# Side-chain changes in a minibinder against a Bacillaceae DUF3889 protein

The target was a DUF3889 domain-containing protein from Bacillaceae, and the sequence used may represent one domain of it. The binding site comprised a largely hydrophobic N-terminal stretch, a short connecting loop, the helix after that loop and a neighbouring strand.

Target sequence: MKLLRTVPFLLLIGIFYWTIGVQAQIPPYAKWGQVAMKETKERYPNADIIDYHHIGRDTGTSTSTEKFKLWLKEDTREFGLLITITFDKQTEEIIDITSGETTRQQYNRV

Starting sequence of the 94-residue minibinder: MEGLSPRELGKLFMEEVAEAIGEDAPIEELFDYAMERYAFYQFKMEEAGYSEEEVKEALFIYQKLYARELLRRMAYRGFSPEEAERFLRELLGE

The two are predicted to dock like this:
Amino acid sequence: MKLLRTVPFLLLIGIFYWTIGVQAQIPPYAKWGQVAMKETKERYPNADIIDYHHIGRDTGTSTSTEKFKLWLKEDTREFGLLITITFDKQTEEIIDITSGETTRQQYNRV
Amino acid sequence: MEGLSPRELGKLFMEEVAEAIGEDAPIEELFDYAMERYAFYQFKMEEAGYSEEEVKEALFIYQKLYARELLRRMAYRGFSPEEAERFLRELLGE
Repeated sequence: MKLLRTVPFLLLIGIFYWTIGVQAQIPPYAKWGQVAMKETKERYPNADIIDYHHIGRDTGTSTSTEKFKLWLKEDTREFGLLITITFDKQTEEIIDITSGETTRQQYNRV
Repeated sequence: MEGLSPRELGKLFMEEVAEAIGEDAPIEELFDYAMERYAFYQFKMEEAGYSEEEVKEALFIYQKLYARELLRRMAYRGFSPEEAERFLRELLGE
């Protein structure tokens, strides 16, 4: 009984790894997440980024945006940071990066 | 994080994900969260000074462990191999 279930698990692990692949397991917005976190460290060099979430994407005619929320700890305070990255859809060149600080309540709504 | 090997970090990342996404949560929630955390763990390792190769090793181990956990939860819920494959393809948007 248990031997039969063990064999399917091993086969599924192989199928999962083959089907998904390392590159396919990375969400499309992940490169922009790296951009967001690196930009945040430039703007807040003394803050720790203690959490990170992708919260949305808007697609325009020639540009797209990716939106993230980060939770920062800077010395005596913790706060949220909303980051929006606007880029060219075809070239993926960055057009603009904007940010705004949030309270915990605002952070939790998005 | 400092002082840990890439292998230890990969395990710790998966432990964090499994703790955050409880056993009874929808399978797609585990998948979505684990995929989201990849960028965060990569950033934190780079910030801590790990080499590109060390980061790749840790994240590879992390991906293997969350794949195993995902499959384990599917099996516990009675998925057949065929059902698990179909479900995973749908999660990838195929």

All structures and binding effects described here were computed rather than measured, and they may be mistaken.

In the starting complex, binder helix 2 lay across the target's loop, helix and strand. Its F40 and F43 supplied aromatic packing, while its R37 and E47 formed salt bridges with target D51 and K41, respectively. Binder helices 3 and 4 mainly met the N-terminal stretch. A script chose the changes and applied them to the parent sequence, meaning the best design up to that point. Changes were carried forward only when they improved predicted binding.

## Helix 2 and the helix 4 surface

The first design combined F to Y at position 43 with R to E at position 89, and its predicted binding was weaker than that of the starting sequence. In helix 2, binder F43 had rested against target M37, K38, K41 and I49, a patch formed from hydrophobic side chains and the aliphatic stems of lysines. Tyrosine kept all of these but K38. In helix 4, binder R89 had grazed target T19, whereas E89 found no lasting partner.

Nearby, binder Q42 gained a hydrogen bond to target Q34, while binder A39 lost its backbone hydrogen bond to that residue and its packing against target Y52. The added hydroxyl may have suited the nonpolar patch poorly, but the effects of the two changes could not be separated. Neither was kept.

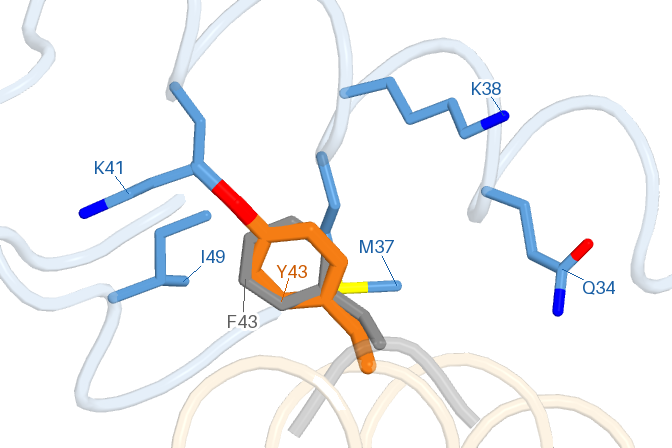
F to Y at binder position 43, with the old side chain in gray, the new one in orange and target Q34, M37, K38, K41 and I49 in blue. Dashes in these pictures mark polar contacts in a single prediction; a bond that most other predictions lack is treated as absent in the text.

With R to E at position 37 and F to L at position 43, the next design was far less likely to bind, by the model. In the parent sequence, binder R37 paired with target D51 and binder F43 covered the patch around target M37. The altered binder could not be placed reliably on the target, so its contacts were unknown. A glutamate facing an aspartate could be repelled, and leucine offers less packing surface than a phenyl ring. Either or both might have contributed, and the pair was discarded.

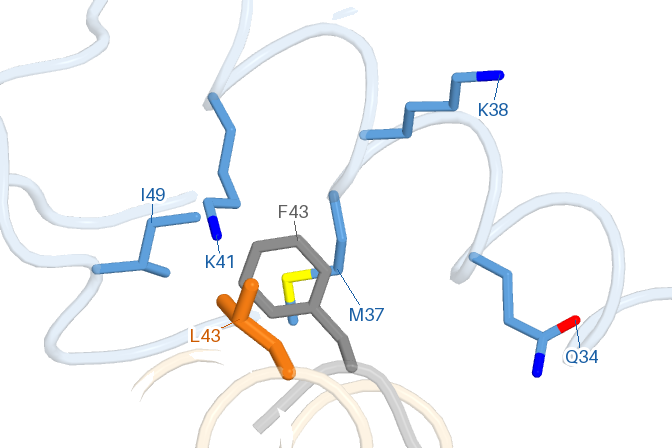
F to L at binder position 43, shown with target Q34, M37, K38, K41 and I49.

Changing L to F at position 88 left predicted binding about the same. This helix 4 residue lay against target F16 whether it was leucine or phenylalanine. Elsewhere, binder K64 came to rest on target Y17, and binder E85 parted from target I15. An aromatic ring apparently offered no advantage where an aliphatic side chain already made the hydrophobic contact, and leucine stayed.

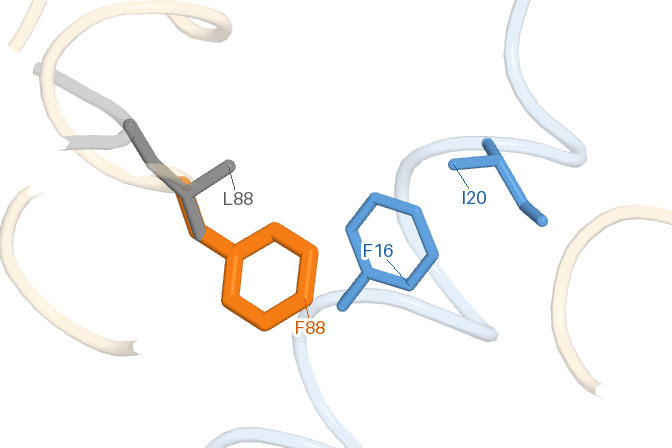
L to F at binder position 88, beside target F16 and I20.

Replacing M with A at position 35 was expected to have little effect on affinity. From helix 2, binder M35 had reached both Q25 and P27 in the target's loop, whereas alanine touched only P27. The binder shifted on the target, and its E85 lost contact with target I15. The long methionine side chain thus seemed dispensable, although trimming it brought no benefit and the parent sequence was unchanged.

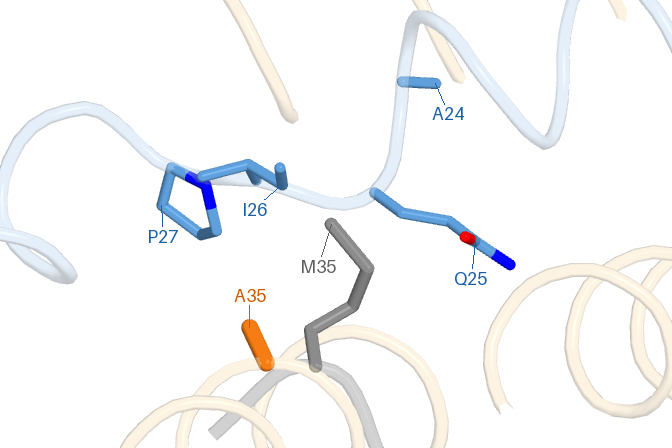
M to A at binder position 35, with target A24, Q25, I26 and P27.

Together, E to M at position 36 and F to W at position 79 were predicted to boost binding greatly. Binder E36, in helix 2, had lain against target H53 and hydrogen-bonded to it. Methionine gave up the hydrogen bond but kept the packing and extended it to target Y29 and Y52, while binder A39 lost its own contact with Y52. Position 79, in a binder loop, made no persistent contact with the target as either residue.

A flexible, nonpolar methionine fits well among aromatic rings and avoids the cost of stripping water from a carboxylate. This made position 36 the more plausible source of the gain, although neither change was tested alone. Both entered the parent sequence.

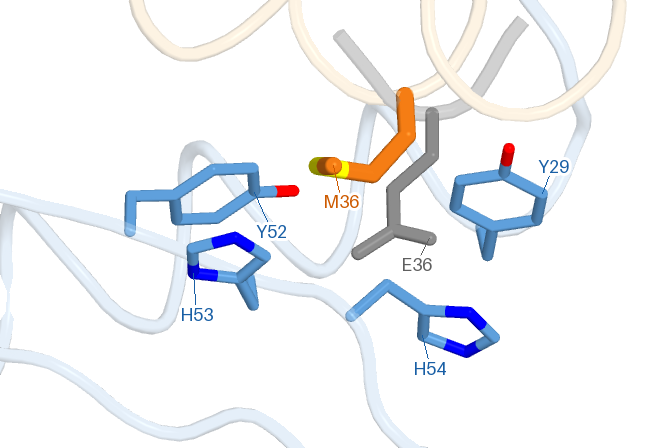
E to M at binder position 36, among target Y29, Y52, H53 and H54.

## Around the target's loop and adjoining helices

A change from Y to K at position 66 made the design more likely to bind, by the model. The tyrosine, in binder helix 3, had no regular partner on the target, but lysine formed a hydrogen bond to target Q25. The binder settled in a different position, and its L71 no longer met target I13. A long side chain ending in a hydrogen-bond donor probably suited this loop, where glutamine side chains and backbone carbonyls offer acceptors. K66 was carried forward with M36 and W79.

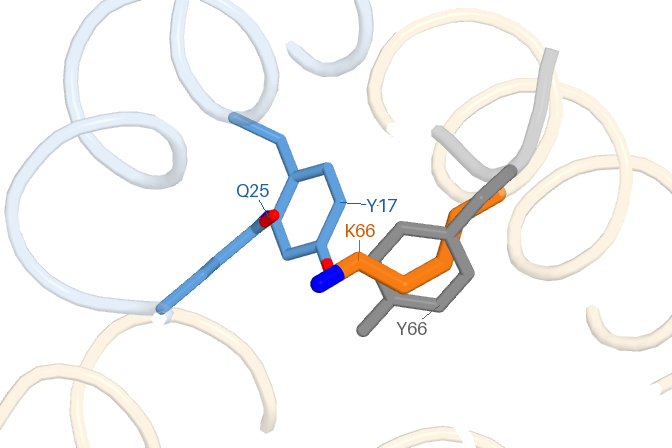
Y to K at binder position 66, shown with target Y17 and Q25.

Combining Y to F at position 38 with F to Y at position 43 was expected to reduce affinity sharply. In the parent sequence, binder Y38 in helix 2 leaned on target I26, whereas F38 only brushed target A24. Binder Y43 retained target M37 and I49 but lost K38 and K41. As the binder shifted, its M35 left target Q25, and its A39 lost both the packing on target A30 and the backbone hydrogen bond to target Q34.

New contacts from binder M36, A67 and L70 to target H54, I20 and F16, respectively, evidently did not compensate. Both designs containing Y43 had lost the A39 hydrogen bond, which suggested that tyrosine disturbed the seating of helix 2, though each carried a second change. The pair was not adopted.

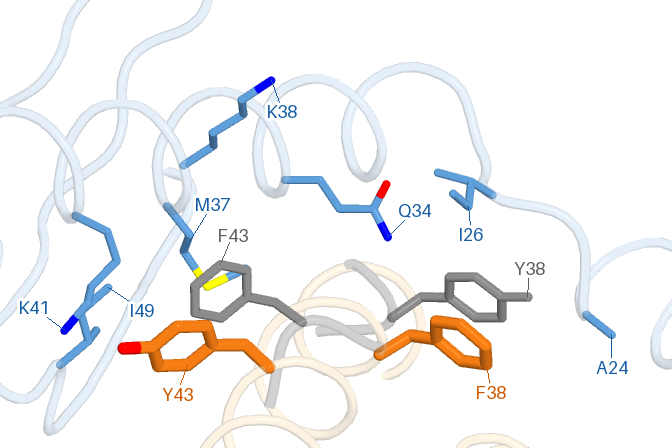
Y to F at binder position 38 and F to Y at position 43, with target A24, I26, Q34, M37, K38, K41 and I49.

Predicted binding was essentially unchanged after F to W at position 31 and P to Y at position 81. Binder F31 had touched target Q25, a contact that tryptophan did not maintain. In helix 4, binder P81 made no consistent contact in the current parent sequence, and tyrosine only skimmed target F9, L12 and I13. The binder moved, restoring the contact between its L71 and target I13. The larger aromatic side chains added little firm packing of their own, and neither was retained.

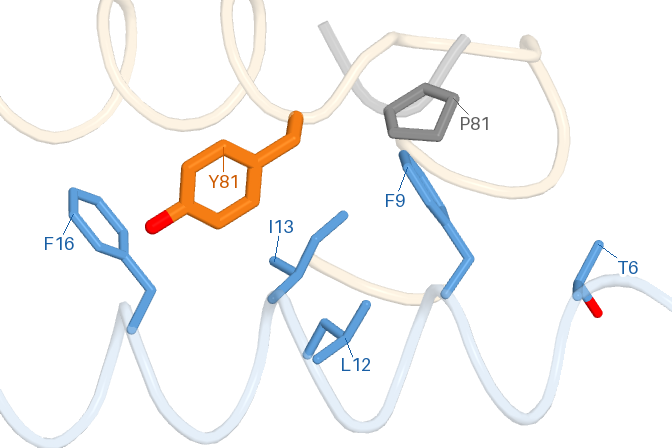
P to Y at binder position 81, near target T6, F9, L12, I13 and F16.

On its own, F to M at position 43 was predicted to diminish binding severely. Binder F43 had been seated against target M37, K38, K41 and I49, and with methionine no dependable arrangement of the complex emerged. Because this design isolated position 43, it indicated that hydrophobicity alone was not enough there. The patch probably favored a flat, rigid ring without a polar tip, a reading that also fitted the earlier designs containing leucine or tyrosine. Phenylalanine remained.

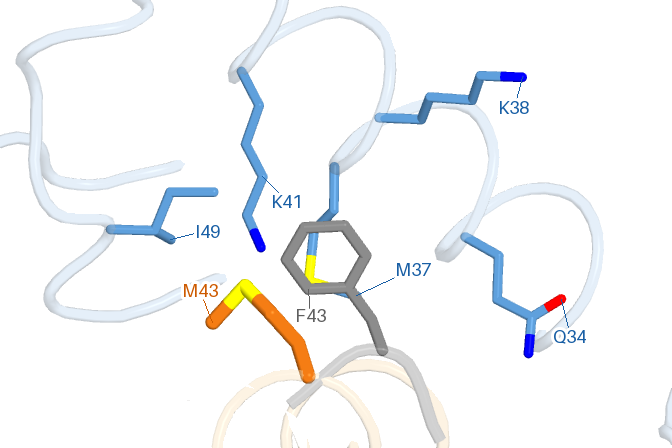
F to M at binder position 43, alongside target Q34, M37, K38, K41 and I49.

The design with F to M at position 31 was about as likely to bind as the parent sequence, by the model, and was set aside. Like tryptophan before it, methionine failed to keep the contact between this helix 2 position and target Q25, so that contact appeared to contribute little. The same substitution thus had very different consequences at binder positions 31 and 43, presumably because one ring touched a polar loop residue and the other covered a broad nonpolar patch.

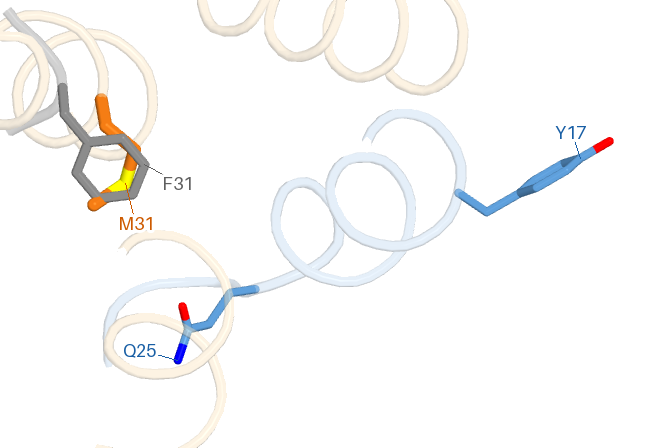
F to M at binder position 31, with target Y17 and Q25.

## The target's strand and the binder's helix 4

Substituting E to F at position 82 made no appreciable difference to expected affinity. Neither side chain at this helix 4 position stayed in contact with the target. The added hydrophobic surface seemingly had nothing to bury itself against, and the glutamate was kept.

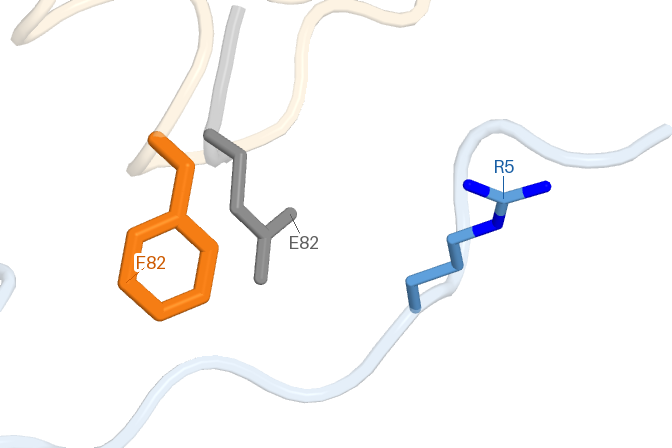
E to F at binder position 82, shown with target R5.

After R to I at position 37, predicted binding stayed level with that of the parent sequence. Binder R37 had engaged the target's strand through a salt bridge with D51 and a hydrogen bond to the backbone of Y52. Isoleucine lost both and only lightly touched Y52. Meanwhile, binder F40 gained packing against target I49, and binder A39 lost its contact with target A30.

Exposed salt bridges compete with water and often yield little net energy, which may explain the tolerance, although the new packing could also have offset a loss. Losing this bridge was therefore unlikely to account by itself for the earlier result with E37 and L43. The change was not carried forward.

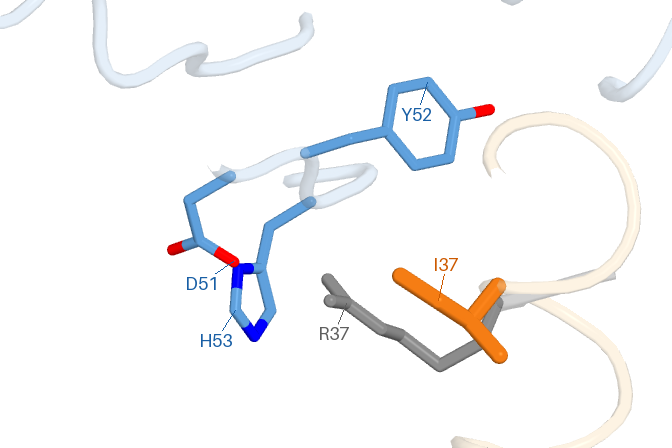
R to I at binder position 37, beside target D51, Y52 and H53.

A change from K to Q at position 44 was predicted neither to boost nor to diminish binding. From helix 2, binder K44 had formed a salt bridge with target D48 and a hydrogen bond to the backbone of target I49. Glutamine sustained neither, but the close approach of binder E47 to the similarly charged target D48 also disappeared. Relief of that repulsion may have balanced the lost attraction. Lysine stayed in the parent sequence.

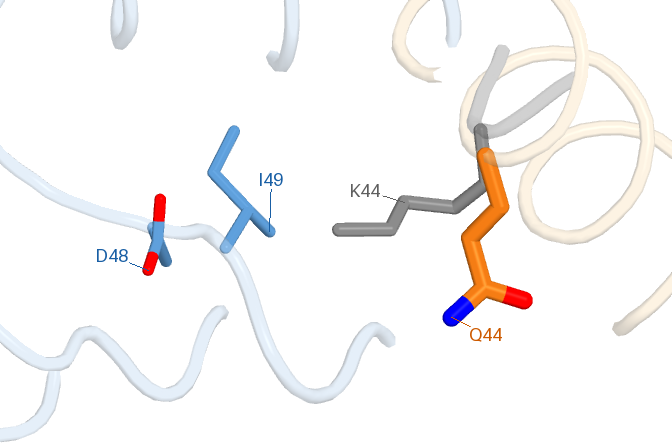
K to Q at binder position 44, next to target D48 and I49.

Predicted binding was weaker with Y to K at position 33. Both side chains at this helix 2 position made only glancing contact with target H53, though the design also lost the hydrogen bond from binder R37 to the backbone of target Y52. That bond had been lost without penalty in the I37 design, so the contacts did not readily explain the result. The change was dropped.

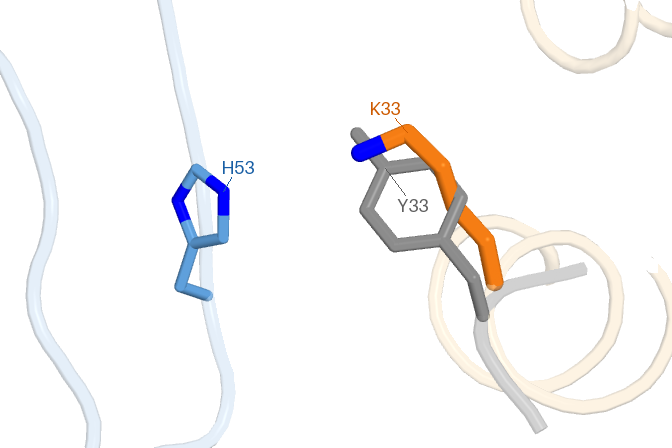
Y to K at binder position 33, shown with target H53.

Changing E to Y at position 82 left the modelled likelihood of binding much as it was. Like phenylalanine, tyrosine found no stable partner on the target from this part of helix 4. The binder shifted, and its L88 lost a contact with target Y17 that was present in the parent sequence. Neither aromatic residue appeared useful at this position, and glutamate again remained.

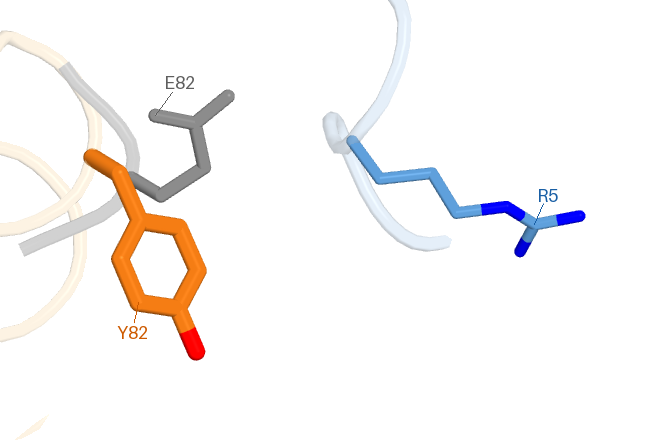
E to Y at binder position 82, with target R5.

## Helices 2 and 3 along the target's loop and helix

Expected affinity was about the same after Q to N at position 63. In the parent sequence, binder Q63 in helix 3 made only marginal contact with target V22 and Q25. Asparagine, which is shorter by a methylene group, had no persistent contact, and binder L88 again separated from target Y17. There was probably little interaction to lose at position 63 in this setting, and the change was not taken up.

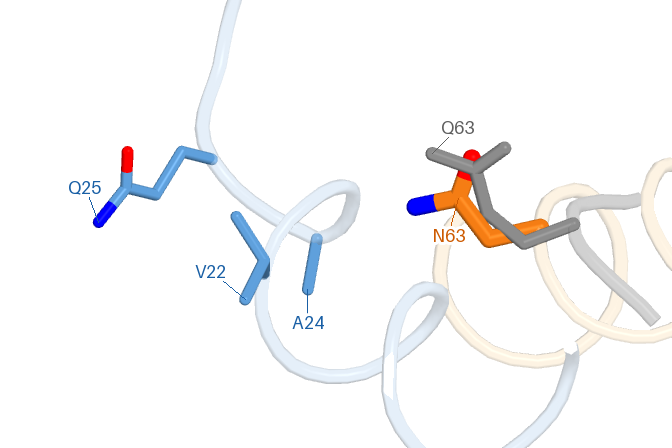
Q to N at binder position 63, near target V22, A24 and Q25.

With E to A at position 47, predicted binding was much weaker. Binder E47, in helix 2, had formed a salt bridge with target K41 while lying close to the negatively charged target D48. Alanine removed both the attraction and the repulsion. Further away, binder A39 lost its backbone hydrogen bond to target Q34, and binder M35 and L88 parted from target Q25 and Y17, respectively.

Unlike the bridges from binder positions 37 and 44, this one appeared important. Target K41 also formed part of the patch beneath binder F43, so the glutamate may have helped to hold both that lysine and helix 2 in place. E47 was retained.

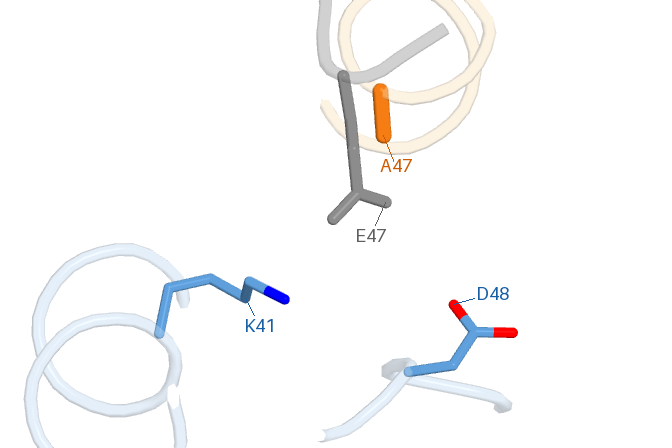
E to A at binder position 47, beside target K41 and D48.

The change from M to N at position 35 was expected to enhance affinity. Binder M35 had lain against target Q25 and P27, whereas asparagine kept only P27. The binder repositioned, and its L88 lost contact with target Y17. Alanine had likewise kept only P27 in an earlier parent sequence without any gain, so the contacts did not account for the improvement. A small polar amide may have been better suited to the edge of the loop, although no new hydrogen bond from it was seen. N35 was adopted.

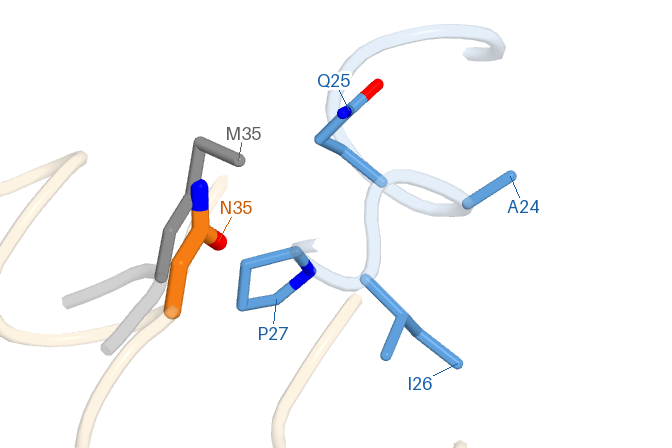
M to N at binder position 35, with target A24, Q25, I26 and P27.

## The interface as a whole

The best design carried M to N at position 35, E to M at position 36, Y to K at position 66 and F to W at position 79. Its predicted binding was far stronger than that of the starting sequence, and its interface was modelled with confidence.

Final sequence: MEGLSPRELGKLFMEEVAEAIGEDAPIEELFDYANMRYAFYQFKMEEAGYSEEEVKEALFIYQKLKARELLRRMAYRGWSPEEAERFLRELLGE

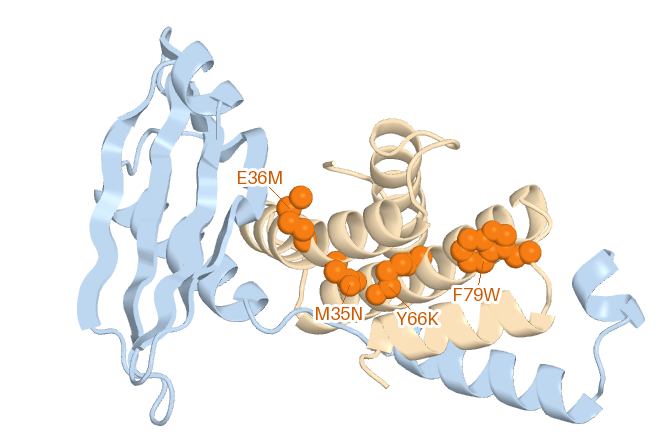
The whole final complex, with the target in pale blue, the binder in pale orange and the side chains that differ from the start as orange spheres.

The predictions favored a binder anchored through helix 2, with phenylalanine at position 43 against target M37, K41 and I49, and glutamate at position 47 paired with target K41. They also favored methionine at position 36 among target Y29, Y52 and H53, although it was only ever tested together with binder W79. Binder A39 and F40 met the target's helix and strand between these anchors but were never varied. Beside the target's loop, the preferred binder residues were asparagine at position 35 and lysine at position 66, the latter hydrogen-bonding to the backbone of target V22 and Q25 in the final complex.

Binder positions 31, 37, 44, 63, 81, 82 and 88 tolerated the changes tried without benefiting from them. Helix 4 moved from a surface around target L12 and F16 to one around L11 and W18, so its placement seemed less certain, and adding aromatic residues there brought no predicted gain. The predictions argued most clearly against methionine at binder position 43, removal of the carboxylate at position 47 and lysine in place of tyrosine at position 33. On the weaker evidence of paired changes, they also favored avoiding leucine or tyrosine at position 43, a negative charge facing target D51, and replacement of binder Y38 beside target I26.